# Shaping a minibinder for a Bacillaceae response regulator

Near the end of this target's chain sits a lone phenylalanine, an aromatic landmark beside a stretch of strands rich in isoleucine and valine. The target is a response regulator transcription factor from Bacillaceae, possibly just one domain of it. All structures and binding effects described here are computed, and none has been tested in the lab.

Target sequence: MNEGKRILIVEDDQEIGRLLSVILTKSGMVSVLAYSGTEGLLQLQNNTYDLIILDLMLPGVSGEELINHVRKESYIPIIVISAKIDIEDKVQVLKMGADDYITKPFNQEEVVG

Starting binder, 63 residues: PPSRIYVVDFAGVSEPEREAVFELVPLLAKRILENGGKPLTEEEIERIIRRAERLFERFLRRQ

Structure prediction before any mutation:
Amino acid sequence: MNEGKRILIVEDDQEIGRLLSVILTKSGMVSVLAYSGTEGLLQLQNNTYDLIILDLMLPGVSGEELINHVRKESYIPIIVISAKIDIEDKVQVLKMGADDYITKPFNQEEVVG
Amino acid sequence: PPSRIYVVDFAGVSEPEREAVFELVPLLAKRILENGGKPLTEEEIERIIRRAERLFERFLRRQ
Repeated sequence: MNEGKRILIVEDDQEIGRLLSVILTKSGMVSVLAYSGTEGLLQLQNNTYDLIILDLMLPGVSGEELINHVRKESYIPIIVISAKIDIEDKVQVLKMGADDYITKPFNQEEVVG
Repeated sequence: PPSRIYVVDFAGVSEPEREAVFELVPLLAKRILENGGKPLTEEEIERIIRRAERLFERFLRRQ
């Protein structure tokens, strides 16, 4: 049962954030949107969450800084989403010990011939 | 010990494929929370990805 689970979404793209929030709400979860890393950090200071969904490329406090902050006191799950990860960012995320790195969630070779 | 960080990289994903993120990420979040916050196995993650791909393929056919 995921009823009452609180999810923080840190995403500066309002369309993406809103859509994720709608889908999560349909599953009985409660989501809170933050539109910057700075706002995300403020939300973490004011409430507790069961899971964080964050964009790596955020205005203000970066996604990496936010992850480092959270991990000082908490072991809650973090899902990182990004439309733009270059090789340097990927190495940095892997150094933080990501449990899984899911690239191109669909088989691009089968779709683009 | 597991970090409990999952990265979904959709760089270079075309606009129709972007909908897959909206299928994958909520499914992933749901399974992580159902598992009490414990790390999912690679097999569990692969099943979630395949489910999201099937849902995305249905979306493409409706186009």

The binder's strand, roughly Ile5 to Asp9, pairs with target strands on both sides, around Val80 and Ile102. Its first helix lies against target Leu20 and Leu51, and its second reaches that phenylalanine, Phe106. Each round mutates the binder and compares it with the reference, the best design so far.

Round 1. Val7Ala + Ala11Gly + Ser14Phe is expected to hurt binding. Alanine keeps the strand's backbone hydrogen bonds but no longer reaches target Val80 and Val93, a plausible cost of shrinking a hydrophobic side chain. Position 11 still only grazes the target, and Phe14 finds no lasting partner.

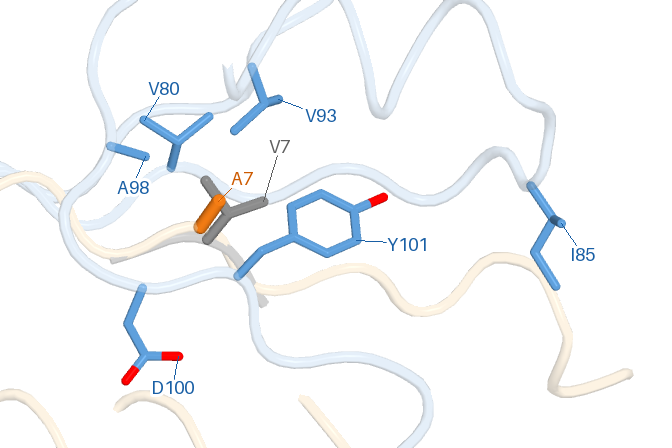
Val7Ala near target Val80, Val93 and Tyr101, with the old side chain gray, the new one orange and target residues blue. These views use one predicted model apiece and draw its polar contacts as dashes; only those that persist from model to model count as bonds in the text.

Round 2. With Pro2Gly + Val8Gln + Leu33His, the modelled interaction gets much weaker. No reliable binding position emerges, so the new contacts are unknown. Val8 paired with target Val80 and Ser82, and Leu33 rested on target Lys5, Asp50 and Leu51. Making both polar may be the problem.

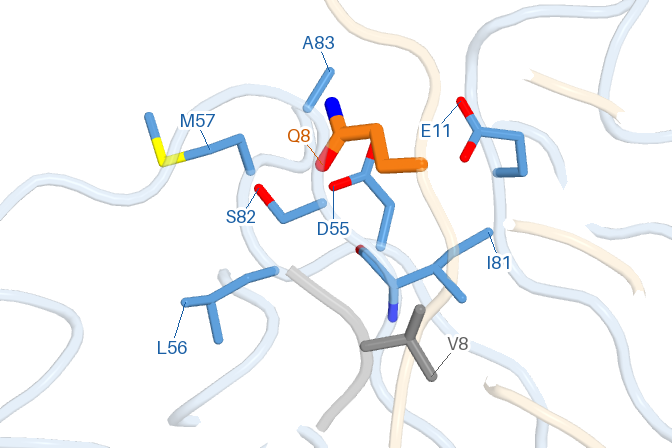
Val8Gln, overlaid on the earlier design's pose, near target Asp55, Ile81 and Ser82.

Round 3. Arg4Gly + Phe22Leu + Ala52Phe is predicted to be harmless. Gly4 keeps its pairing with target Ile78 but loses Arg71, Tyr75 and Asp99. Leu22 holds target Ile16 and Leu19 while releasing Leu20, and Phe52 loses target Phe106. These contacts seem dispensable, though binder Val25 and Pro26 gain packing that may compensate.

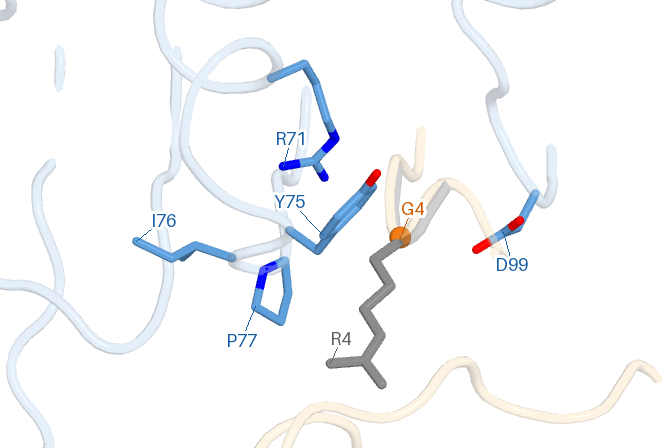
Arg4Gly near target Arg71, Tyr75 and Asp99.

Round 4. Leu33Lys + Glu53Phe + Phe56Leu is expected to hurt badly. Lys33 forms a salt bridge with target Asp50 and a hydrogen bond to the Lys5 backbone, but leaves Leu51. Phe53 touches target Pro105 and Phe106 as glutamate did, while Leu56 loses Phe106. The new polar bonds may not repay the lost hydrophobic packing.

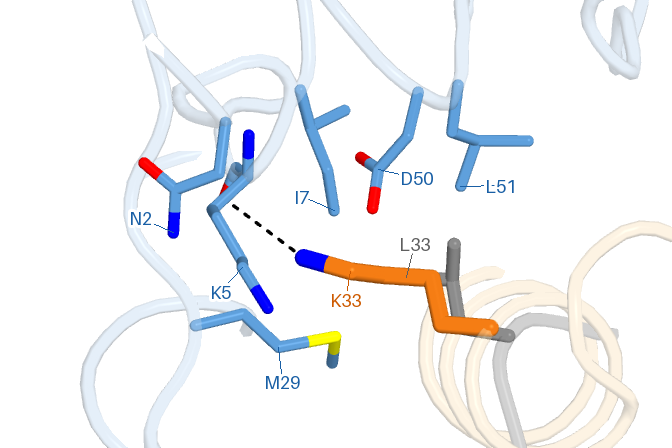
Leu33Lys near target Lys5, Asp50 and Leu51.

Round 5. After Ser3Leu + Pro26Phe + Leu33Ala, the modelled interaction is about as strong as before. Leu3 gives up serine's side-chain hydrogen bonds to target Gly97 and Asp99, and Phe26 trades target Leu20 for Ser27. Ala33 touches only target Lys5, which suggests that losing Leu51 is tolerable when no polar group takes leucine's place.

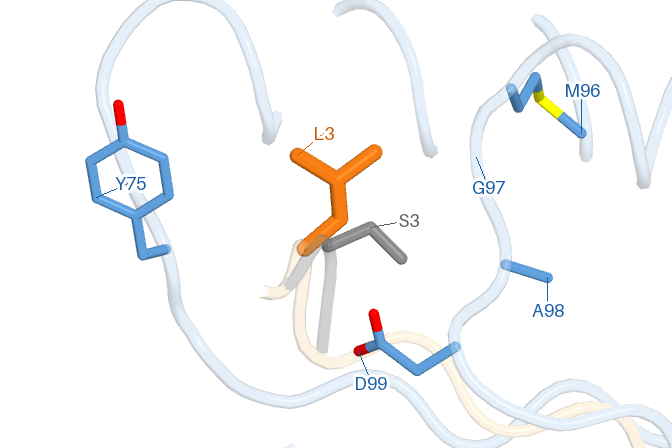
Ser3Leu near target Gly97, Ala98 and Asp99.

Round 6. Phe10Ser + Ser14Leu + Leu33Asp is predicted to be very harmful. The binder has no dependable placement. Serine removes a ring that covered target Ile81, Ser82 and Ala83, while Asp33 would put negative charge beside target Asp50. Either could contribute; position 14 had no stable contact to lose.

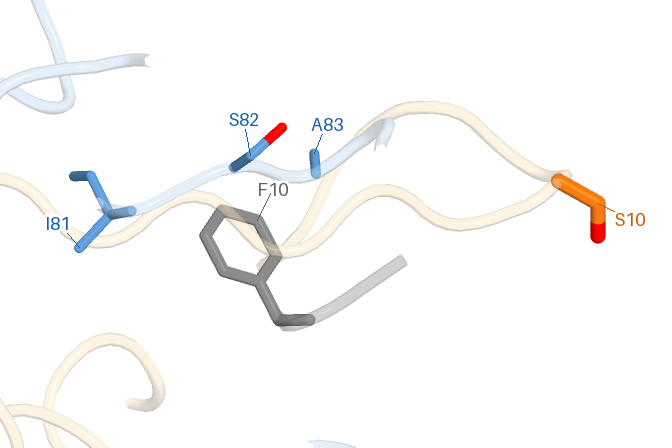
Phe10Ser, overlaid on the earlier design's pose, near target Ile81, Ser82 and Ala83.

Round 7. Val8Phe + Val13Leu + Phe56Val weakens the modelled interaction. Yet Phe8 adds packing against target Ile79, Ile81, Thr103 and Pro105, and Leu13 and Val56 both touch target Phe106. Elsewhere, binder Ser3 and Asp9 lose hydrogen bonds to target Asp99 and Tyr101, so the bulky ring may be disturbing the strand's fit.

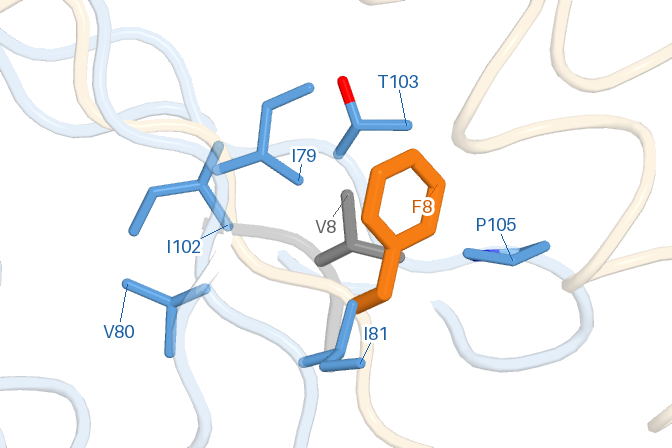
Val8Phe near target Ile79, Ile81, Thr103 and Pro105.

Round 8. Tyr6Val + Leu33Gln + Ala52Leu is expected to hurt severely. The complex is too uncertain to read contacts from. Tyr6 paired with target Ile78 and Val80, and Ala52 touched target Phe106. As in every large drop so far, position 33 has turned polar, though never in isolation.

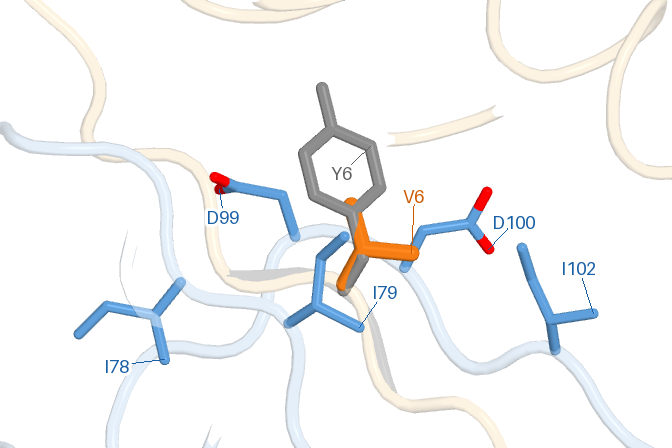
Tyr6Val near target Ile78, Ile79 and Asp99.

Round 9. The combination Phe10Tyr + Phe22Tyr + Ala52Leu is predicted to be harmful. Tyr10 preserves phenylalanine's contacts, but Tyr22 keeps only target Ile16, losing Leu19 and Leu20. Its hydroxyl may suit that greasy patch poorly. Leu52 also loses target Phe106, and binder Val7 slips off target Val93.

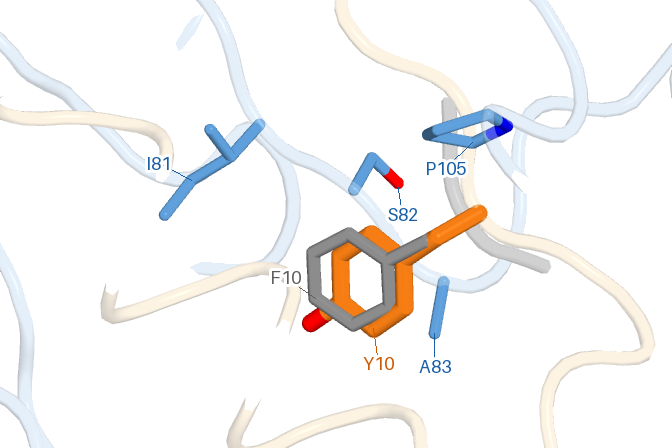
Phe10Tyr near target Ile81, Ser82 and Ala83.

Round 10. Under Arg4Tyr + Ile32Thr + Ala52Asn, the modelled interaction gets weaker. Tyr4 lies against target Tyr75 and Pro77 but drops the hydrogen bonds to Arg71 and Asp99. Thr32 loses target Ile79, and Asn52 loses Phe106. Round 3 tolerated similar losses at positions 4 and 52, casting suspicion on the smaller, more polar Thr32.

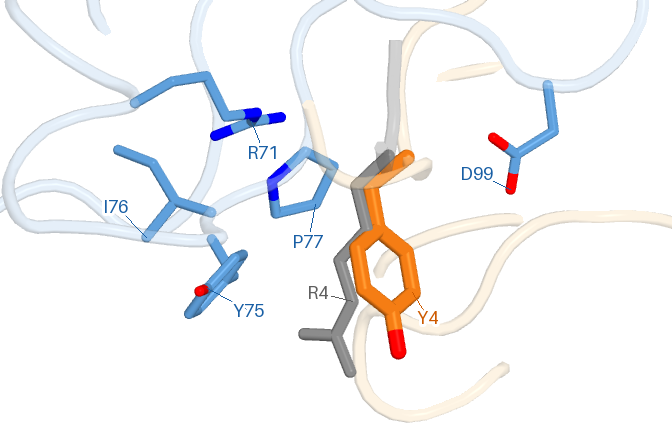
Arg4Tyr near target Arg71, Tyr75 and Pro77.

Round 11. Leu24Met + Glu42Gln + Ile45Leu is expected neither to help nor to hurt. Gln42 gains a hydrogen bond to target Asp100, a more natural partner for an amide than for another acid. Meanwhile Met24 leaves target Pro105 and Leu45 leaves Ile102, perhaps cancelling the gain.

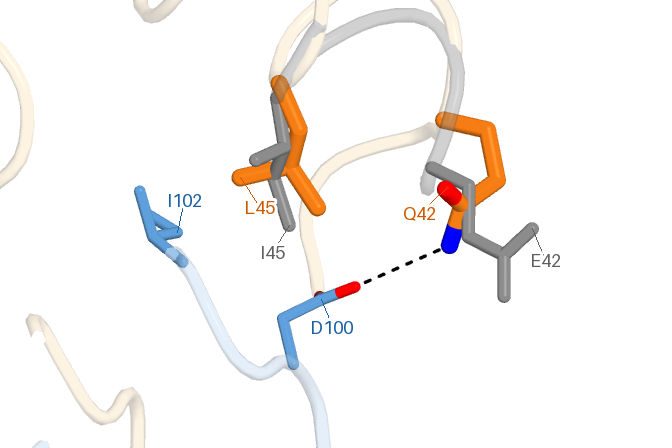
Ile45Leu and Glu42Gln near target Asp100 and Ile102.

Round 12. Arg4Gly + Arg18Gln + Phe22Leu looks harmless in the prediction. Gly4 this time retains its backbone bonds to target Arg71 and Asp99, which need no side chain of its own. Gln18 lets go of target Ile16, while Leu22 again holds Ile16 and Leu19. Neither arginine appears essential.

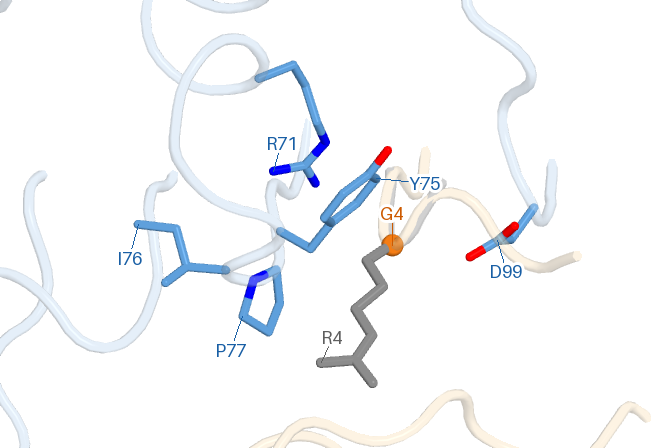
Arg4Gly beside target Arg71, Tyr75 and Asp99.

Round 13. Ser3Thr + Phe10Leu + Leu33Phe is expected to hurt. Thr3 and Leu10 keep their predecessors' partners, and Phe33 adds target Ile7 and Met29. However, binder Val25, Pro26 and Ala29 lose target Ile53, Leu20 and Leu51, respectively. The helix may sit less well, but the contacts single out no mutation.

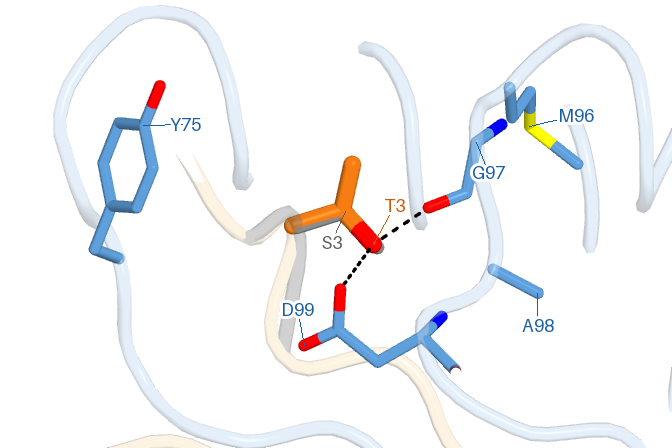
Ser3Thr near target Gly97, Ala98 and Asp99.

Round 14. Phe10Tyr + Phe22Leu + Phe56Leu leaves the modelled interaction essentially unchanged. Tyr10 still covers target Ile81, Ser82 and Ala83, Leu22 keeps only Leu19, and Leu56 stays on Phe106. Tyrosine thus seems acceptable at position 10, suggesting that round 9's drop came from its companions.

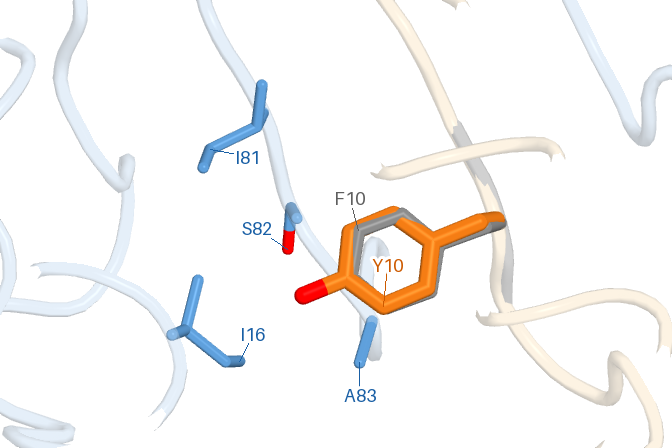
Phe10Tyr beside target Ile16, Ile81 and Ala83.

Round 15. Leu24His + Ile45Asn + Glu53Ser is predicted to be harmful. Asn45 gains a hydrogen bond to target Asp100, and Ser53 one to the Pro105 backbone. But His24 loses its packing on target Pro105, and Ser53 no longer rests on Pro105 or Phe106. Such short or polar side chains may cover this hydrophobic surface poorly.

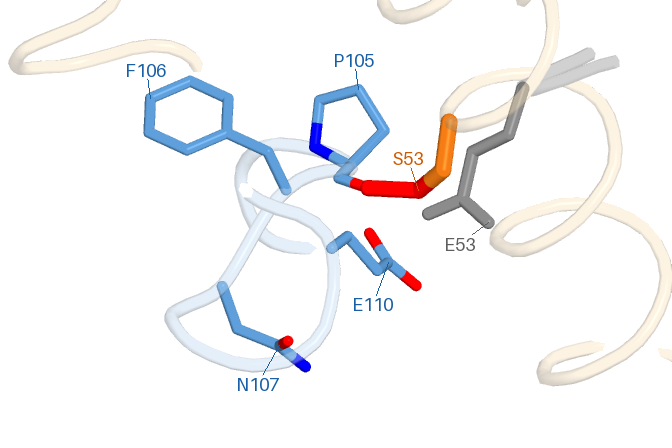
Glu53Ser near target Pro105 and Phe106.

Round 16. Val21Tyr + Leu33Phe + Glu34Arg is expected to help, and all three carry into a new reference. Val21 had no lasting contact, whereas Tyr21 lies along target Thr103, Lys104 and Pro105 and hydrogen-bonds to that stretch of backbone. Phe33 again adds target Ile7 and Met29, and Arg34 makes no stable contact. Since Phe33 also appeared in round 13's drop, Tyr21 is the likelier contributor, though it is never tested alone.

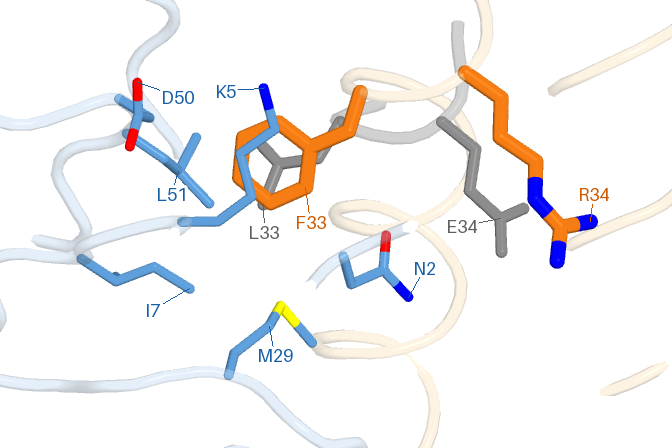
Leu33Phe and Glu34Arg near target Lys5, Ile7, Met29 and Leu51.

Round 17. With Ala11Ser + Phe22Leu + Ile45Met added to that reference, the modelled interaction gets stronger, and these mutations are kept too. Where alanine only brushed the target, Ser11 makes a backbone hydrogen bond with target Ser82 and packs against Lys84. Leu22 now just skims the target, and Met45 keeps target Asp100 but loses Ile102. Extended backbone pairing is a plausible, unisolated cause.

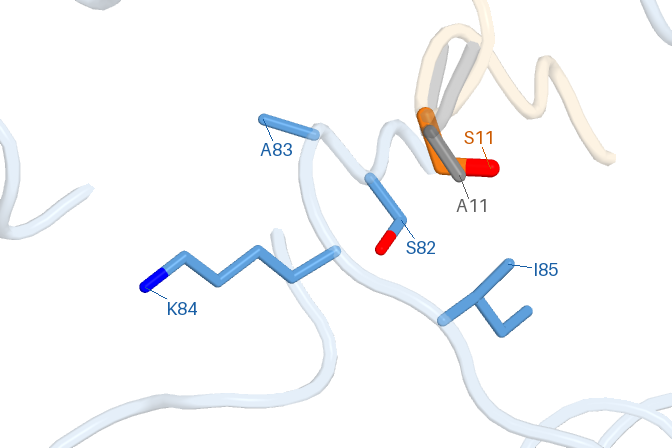
Ala11Ser near target Ser82, Ala83 and Lys84.

The best design overall is therefore the start plus Ala11Ser + Val21Tyr + Phe22Leu + Leu33Phe + Glu34Arg + Ile45Met. It is predicted to bind far better than the start, with a confidently modelled interface.

Final binder: PPSRIYVVDFSGVSEPEREAYLELVPLLAKRIFRNGGKPLTEEEMERIIRRAERLFERFLRRQ

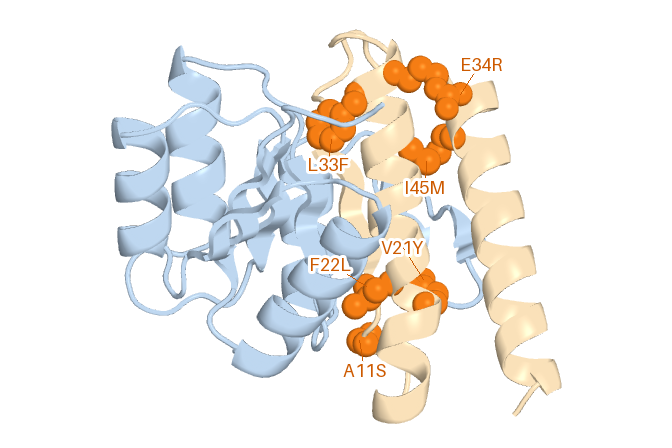
The whole final complex, with the target pale blue, the binder pale orange and side chains that differ from the start as orange spheres.

What does this target want? The predictions favor a binder strand paired on both edges, with target Ile78 to Ser82 on one side and Asp99 to Ile102 on the other. They favor valine at binder positions 7 and 8, an aromatic ring at 10 over target Ile81 and Ala83, and serine at 11.

On the helices, they favor tyrosine at binder position 21 beside target Lys104, and nonpolar side chains at 24, 32 and 33, with Phe33 spanning target Ile7, Met29 and Leu51. Binder Ile49, Ala52, Glu53 and Phe56 gather around target Phe106. Positions 4 and 22 tolerate smaller residues.

Above all, the predictions argue against polar or charged residues at binder position 33. They also caution against shrinking Val7, crowding position 8 or trading hydrophobic packing for a stray hydrogen bond, though each of these lessons comes from mutations made in combination.